Minibinder against a Bacillus acyl-CoA thioesterase: substitution log

The target was an acyl-CoA thioesterase from Bacillus, or possibly one domain of it. Enzymes of this family split acyl-CoA into a free fatty acid and coenzyme A. The binder was a 92-residue minibinder. Every structure and every ranking below was computed, not measured at the bench, so whether any of these designs really binds is unknown.

Target sequence: MFKHDIIVRSSEYDFFRPVNNANYLIYFEEARNQLYQIFNSSLKIKSWNLIIASIQCDFIHEVISTEKVTIYTWISQVGNTSFQVEHAIQDEHQNWIARGKVILAHFNFQLKNSIPLPKEIKHLLSEHNEEPNGIPKLRSKHTHHFILI

Starting design: MDWEIDGDYAYAVLEDADGRPVTLRVRRGDFDLDEVAESARDLARRFPGVREIEVNPARSVEFPDEVLLFFILVFDDGSFDAGSRFFPRLPR

The starting design was modeled with its strands 4, 5 and 6, and the loop after strand 4, against the target. The center was greasy: the binder's Phe70 lay against the target's Ile51, Ala53 and Ala105, its Ile72 against Ala53, Ser54 and Ile103, and its Leu68 and Phe86 against Phe107. In the loop, Arg59, Val61 and Phe63 covered the target's Ile51, Ile52, Ile55 and Phe109. Polar contacts surrounded this core. The binder's Glu52 and Glu66 formed salt bridges with the target's Lys141 and Lys112, Asn56 hydrogen-bonded to the backbone of Ala53, and Ser84 hydrogen-bonded to Ser114.

Each step below was made on the best design so far and compared with it.

1. The first substitution was Val74Arg, on strand 5. Val74 had no steady contact with the target. On the matter of Val74Arg, binding was predicted to improve, and the substitution was carried forward. The contacts don't explain the gain: the new arginine sat close to the target's Lys101, which has the same positive charge and would be expected to repel it.

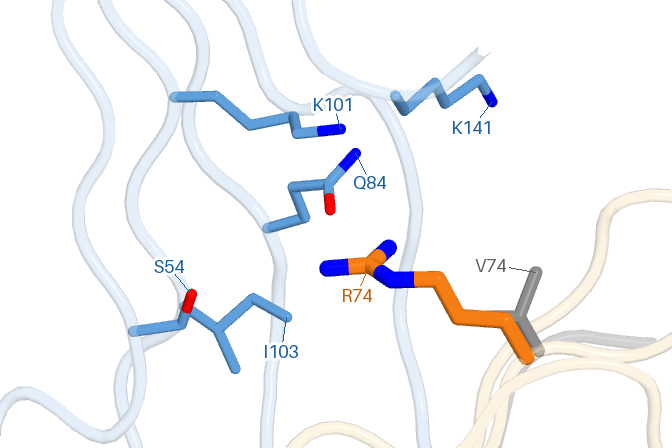
Close-up of Val74Arg (old side chain gray, new one orange) near the target's Gln84, Lys101 and Ile103 (blue). The close-ups each come from a single predicted structure, whose polar contacts are dashed; the description keeps to bonds found in a majority of the models.

2. The next step was Arg59Pro, in the loop after strand 4. Arg59 lay against the target's Ile52 and Ile55. Now, when it came to Arg59Pro, binding to the target was predicted to get much worse, and Arg59 was kept. Pro59 still touched Ile52 but not Ile55, and the binder's Ile72 lost its contacts with Ala53 and Ser54. The smaller side chain probably covered less of the target, though that seems a modest cause for so large a drop.

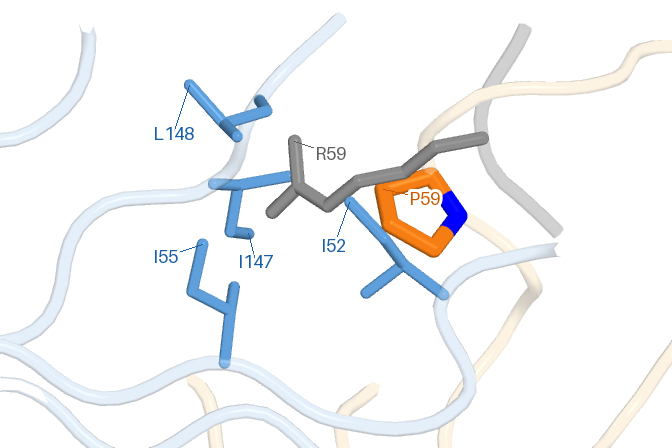
Close-up of Arg59Pro beside the target's Ile52 and Ile55.

3. Gly78Ser changed a strand 6 residue whose backbone hydrogen-bonded to the target's Gln77. If Gly78Ser were made, binding of this binder to the target would probably be untouched; the predicted ranking was about the same, and glycine stayed. The backbone hydrogen bond to Gln77 remained. The added hydroxymethyl group is small and found no partner on the target, which likely explains the flat result.

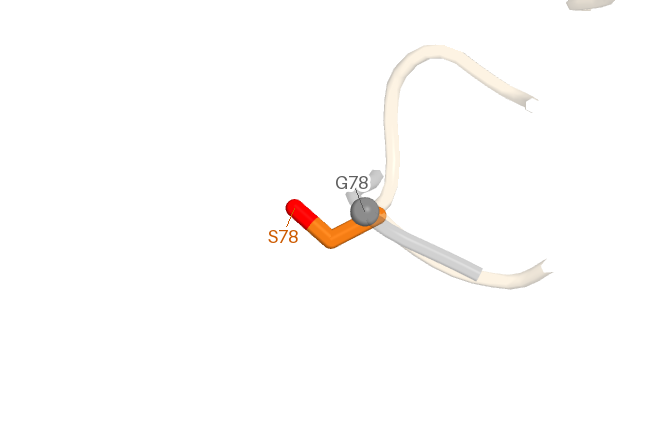
Close-up of Gly78Ser, where no target residue lies close enough to be drawn.

4. This step joined two substitutions, Asn56Ile on strand 4 and Ala82Gly on strand 6. The side chain of Asn56 hydrogen-bonded to the backbone of the target's Ala53, while Ala82 used its own backbone to hydrogen-bond to Thr81. Annotation for Asn56Ile/Ala82Gly: affinity-reducing by prediction, and strongly so. Neither was carried forward. The model gave no reliable placement for either new residue. Isoleucine cannot make a side-chain hydrogen bond, which may have contributed, but the step doesn't separate the two changes.

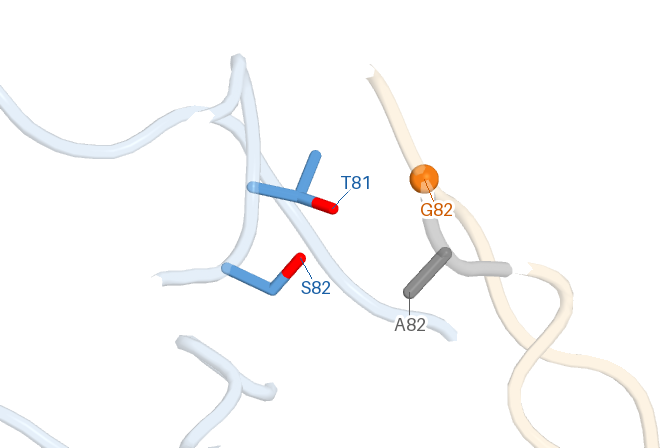
Close-up of Ala82Gly, with the target's Thr81 and Ser82.

5. Asn56Gln changed the same strand 4 asparagine, with its hydrogen bond to the backbone of the target's Ala53. With Asn56Gln, the binder was predicted to rank far below the best design so far, so Asn56 stayed. Gln56 only grazed Ala53 and Ser54. Nearby, the binder's Glu54 lost its hydrogen bond to Ser54, and Ile72 lost its contacts with Ala53 and Ser54. New contacts from Arg59, Ser60 and Phe80 did not make up for this. Glutamine has the same amide group on a longer side chain, so the extra length was probably the problem.

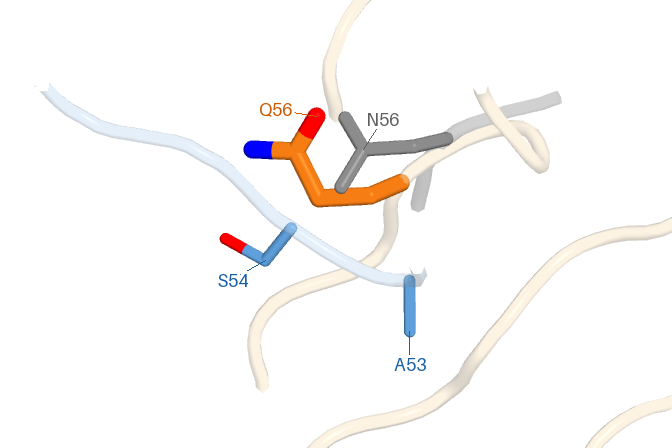
Close-up of Asn56Gln, with the target's Ala53 and Ser54.

6. Ile72Leu on strand 5 was combined with Phe86Leu on strand 6. Ile72 touched the target's Ala53, Ser54 and Ile103; Phe86 touched Phe107 and Lys112. When Ile72Leu/Phe86Leu was modeled, the complex with the target was predicted to be strongly destabilized, and both original residues were kept. Leu72 held only Ile103, and Leu86 only Lys112. The binder's Phe63 shifted from Phe109 to Phe107 and Lys112. Lost hydrophobic contact is a likely reason, but the blame can't be divided between the two positions.

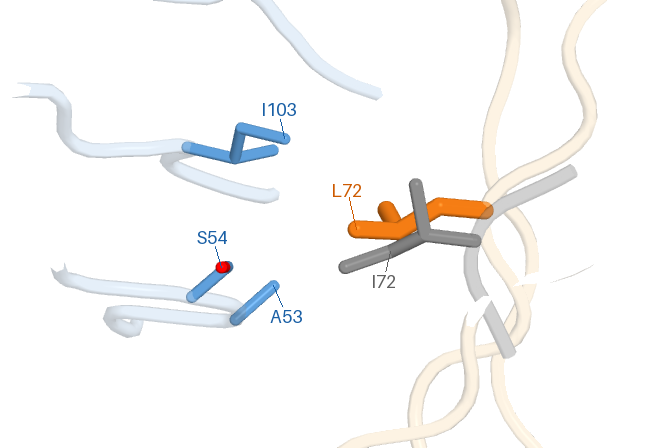
Close-up of Ile72Leu, with the target's Ala53, Ser54 and Ile103.

7. Glu4Arg on strand 1 was paired with Phe70Trp on strand 5. Glu4 had no steady contact with the target, whereas Phe70 sat against Ile51, Ala53 and Ala105. On the matter of Glu4Arg/Phe70Trp, binding was predicted to suffer badly, and neither change was kept. Neither new side chain could be placed with confidence. Tryptophan is larger than phenylalanine and may have been too big for this spot, though the charge reversal at position 4 was not tested separately.

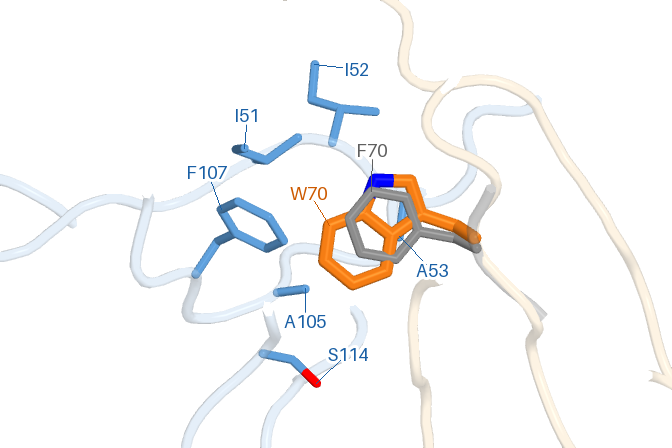
Close-up of Phe70Trp, with the target's Ile51, Ala53, Ala105 and Phe107.

8. Phe70Leu was made alone, at the same place against the target's Ile51, Ala53 and Ala105. Now, when it came to Phe70Leu, binding to the target was predicted to get far worse, and Phe70 was kept. The position of Leu70 was too uncertain to read contacts from. Leucine is hydrophobic but smaller and not aromatic, so it probably filled the space less well.

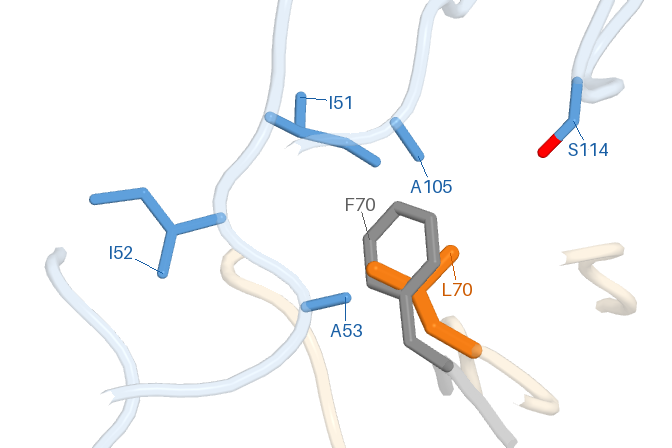
Close-up of Phe70Leu, with the target's Ile51, Ala53 and Ala105.

9. Ile72Phe put an aromatic ring on strand 5, where Ile72 touched the target's Ala53, Ser54 and Ile103. If Ile72Phe were made, binding of this binder to the target would probably be severely compromised, and isoleucine was kept. No dependable pose emerged for Phe72. The likeliest reason is size, since phenylalanine is bulkier than isoleucine.

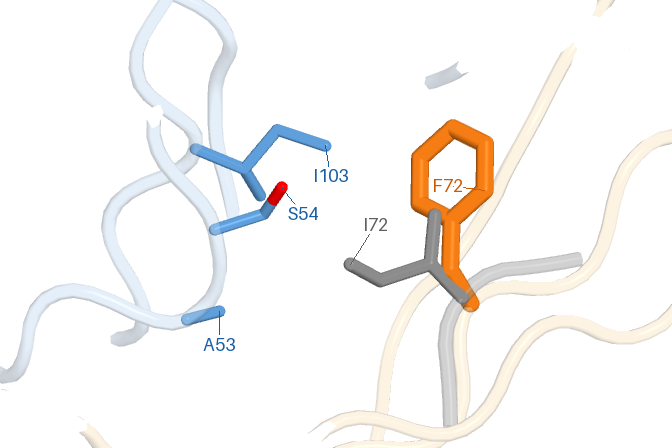
Close-up of Ile72Phe, with the target's Ala53, Ser54 and Ile103.

10. Asn56Trp replaced the asparagine that hydrogen-bonded to the backbone of the target's Ala53. Annotation for Asn56Trp: strongly affinity-reducing, as predicted. Asn56 was kept. The model was unsure where the tryptophan went, so its contacts can't be described. Its side chain is much larger and mostly nonpolar, a probable mismatch for a place held by a compact amide.

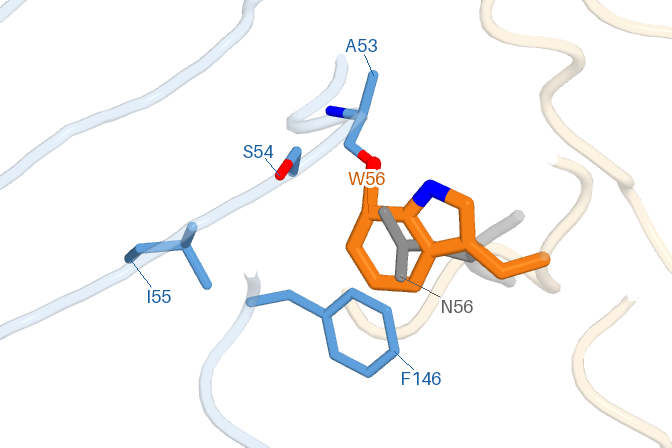
Close-up of Asn56Trp, with the target's Ala53, Ser54, Ile55 and Phe146.

11. Phe70Ile placed a branched aliphatic side chain where Phe70 met the target's Ile51, Ala53 and Ala105. With Phe70Ile, the binder was predicted to rank far below the best design so far, and phenylalanine stayed. Ile70 had no trustworthy position in the model. As with leucine, the loss of size and of the aromatic ring is the probable reason.

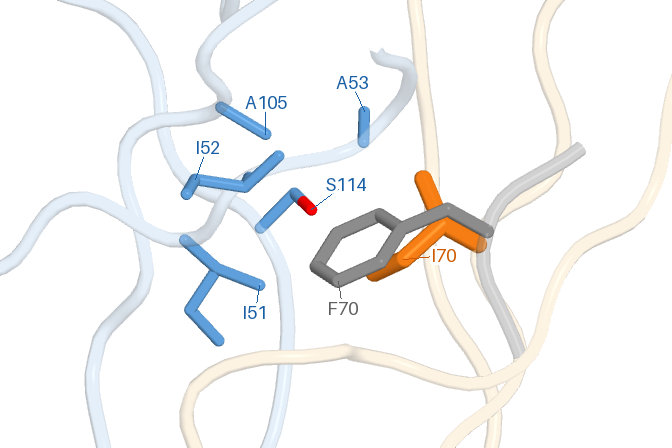
Close-up of Phe70Ile, with the target's Ile51, Ala53 and Ala105.

12. Glu54Leu on strand 4 was combined with Leu68Gln on strand 5. Glu54 hydrogen-bonded to the target's Ser54, and Leu68 lay against Phe107. When Glu54Leu/Leu68Gln was modeled, the complex with the target was predicted to be strongly destabilized, and neither substitution was carried forward. Neither new residue was placed reliably. The pair put a greasy side chain beside a serine and a polar one beside a phenylalanine, a likely mismatch at both places, though their shares are unknown.

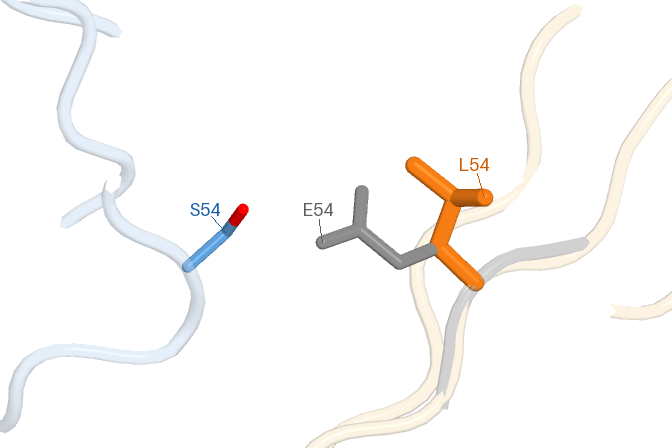
Close-up of Glu54Leu near the target's Ser54, with the variant laid onto the earlier design's pose.

13. Ser79Thr changed a strand 6 residue that made only marginal contact with the target's Gln77. On the matter of Ser79Thr, binding was predicted to be essentially unaffected, and serine was kept. Thr79 made the same marginal contact, while the binder's Ile72 lost its touch on Ser54. Threonine keeps the hydroxyl and adds only a methyl group, so a small effect is reasonable.

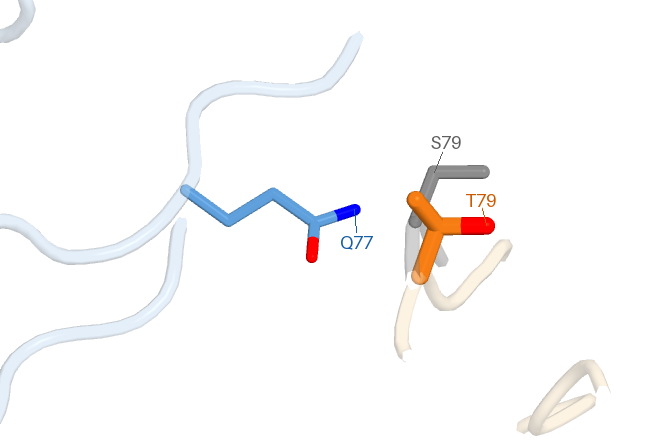
Close-up of Ser79Thr, with the target's Gln77.

14. Ser84Pro changed the strand 6 serine that hydrogen-bonded to the target's Ser114. Now, when it came to Ser84Pro, binding to the target was predicted to get better, and proline was carried forward. Pro84 lay against Phe107, Asn113 and Ser114. Elsewhere, the binder's Arg59 gained a backbone-to-backbone hydrogen bond with Ile52, and Asp81 reached Gly79 and the backbone of Asn80. Ile72 lost Ala53 and Ser54, and Phe80 lost Ser82. Proline's nonpolar surface against Phe107 probably outweighed the lost hydrogen bond.

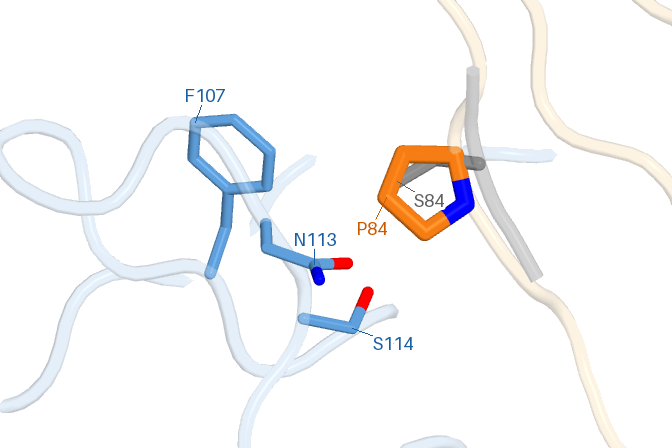
Close-up of Ser84Pro, with the target's Phe107, Asn113 and Ser114.

15. Ala12Gln on strand 2 was joined with Ser60Thr in the loop after strand 4. Ala12 made slight contact with the target's Phe146; Ser60 had no steady contact. If Ala12Gln/Ser60Thr were made, binding of this binder to the target would probably be compromised, and both original residues stayed. Neither new side chain made steady contact. The binder's Thr23 also lost Phe146, and its Asp81 lost a hydrogen bond to the backbone of Ser82. These losses may explain the drop, but not which substitution caused it.

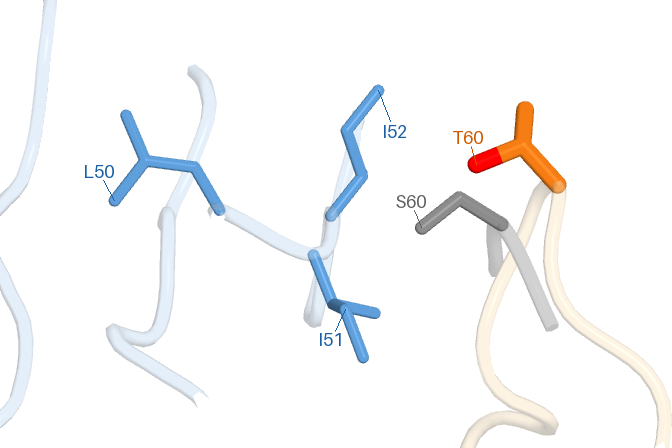
Close-up of Ser60Thr, with the target's Leu50, Ile51 and Ile52.

16. Asp2Tyr changed a residue near the start of the binder that had no steady contact with the target. Annotation for Asp2Tyr: affinity-neutral, as predicted, and Asp2 was kept. Tyr2 made no steady contact either, which fits the result. The binder's Asp6 gained a hydrogen bond to His142, with no visible benefit to the ranking.

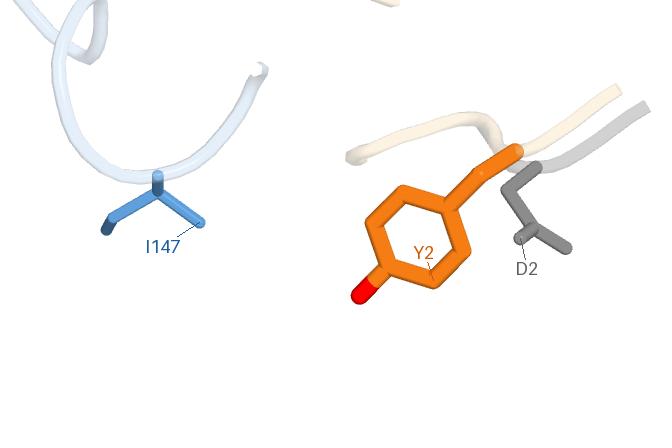
Close-up of Asp2Tyr, with the target's Ile147.

17. Met1Val was combined with Asn56Trp. Met1 had no steady contact with the target; Asn56 still hydrogen-bonded to the backbone of Ala53. With Met1Val/Asn56Trp, the binder was predicted to rank far below the best design so far, and neither was carried forward. Both new residues were poorly defined in the model. The result matches that of Asn56Trp alone, so the large side chain at position 56 is the likelier cause.

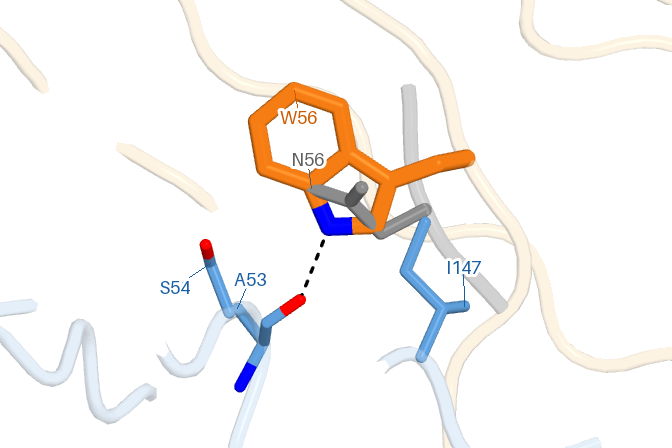
Close-up of Asn56Trp, with the target's Ala53, Ser54 and Ile147.

18. Arg59Pro returned, now with Ser60Asp beside it. Arg59 touched the target's Ile52 and Ile55 and shared a backbone-to-backbone hydrogen bond with Ile52; Ser60 had no steady contact. When Arg59Pro/Ser60Asp was modeled, the complex with the target was predicted to be stabilized, and both substitutions were carried forward. Pro59 kept Ile52, Asp60 just reached it, and Asn56 lost its hydrogen bond to Ala53. The contacts don't explain the gain. Arg59Pro had failed alone, but before Ser84Pro was present, so Ser60Asp can't be given sole credit.

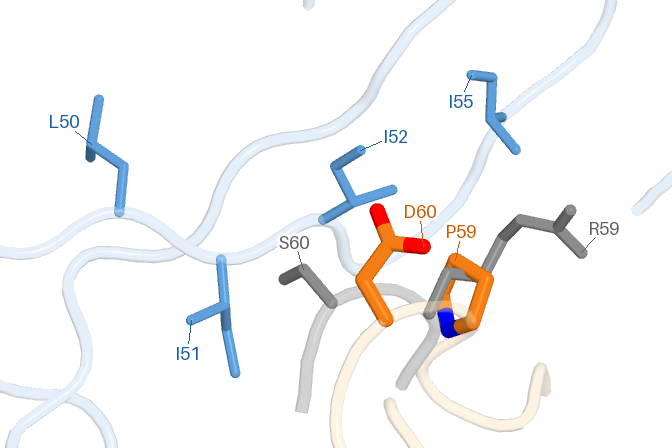
Close-up of Arg59Pro/Ser60Asp, with the target's Leu50, Ile51, Ile52 and Ile55.

The best design overall was the one reached at this last step, carrying Val74Arg, Ser84Pro, Arg59Pro and Ser60Asp. It was predicted to rank far better than the starting design, with a confident modeled interface. In it, Arg74 hydrogen-bonded to the target's Gln77 and Gln84 while still near Lys101, and Asp81 hydrogen-bonded to Thr81 and Ser82.

Final design: MDWEIDGDYAYAVLEDADGRPVTLRVRRGDFDLDEVAESARDLARRFPGVREIEVNPAPDVEFPDEVLLFFILRFDDGSFDAGPRFFPRLPR

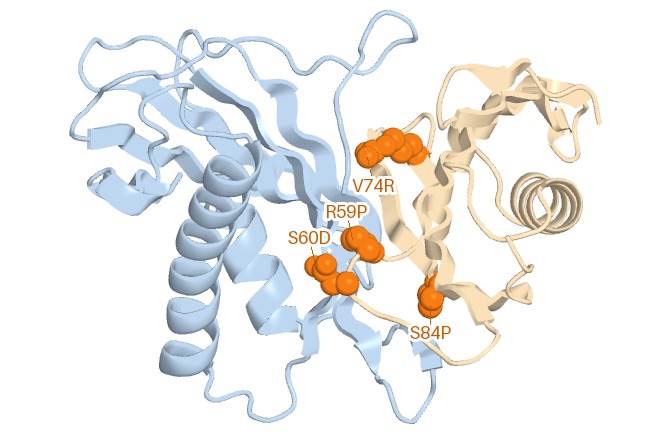
The whole final complex, with the target in pale blue, the binder in pale orange and the side chains that differ from the start as orange spheres.

What this target wants from a binder, as far as the predictions go, is a well-fitted greasy center with selected polar contacts around it. Position 70 favored phenylalanine against the target's Ile51, Ala53 and Ala105: leucine and isoleucine each failed alone, and tryptophan failed alongside Glu4Arg. Position 72 favored isoleucine against Ile103. Phenylalanine failed there alone, and leucine failed together with Phe86Leu. Leu68 and Phe86 faced Phe107, and hydrophobic side chains look sensible at both, though each was changed only in a pair.

Position 56 favored asparagine. Glutamine and tryptophan each failed alone, and isoleucine failed in a pair. Its hydrogen bond was absent from the final model, so that contact can't be the whole story. At position 84, the predictions favored proline, a compact nonpolar residue, over serine. At position 74 they favored arginine over valine, despite Lys101 nearby. Proline at 59 was favored only with aspartate at 60 and proline at 84 already in place. Positions 2, 78 and 79 tolerated the single changes tried.

The predictions advise against resizing the side chains at 70 and 72, placing large or greasy ones at 56, or swapping polar and nonpolar residues at the interface without checking what they face. Val61, Phe63, Glu66 and Phe80 also made contacts in the final model, against Ile51 and Phe109, Phe109, Lys112, and the Gln77 to Gln84 stretch with Ile103, respectively. None of them was varied, so their importance is inferred from contacts alone.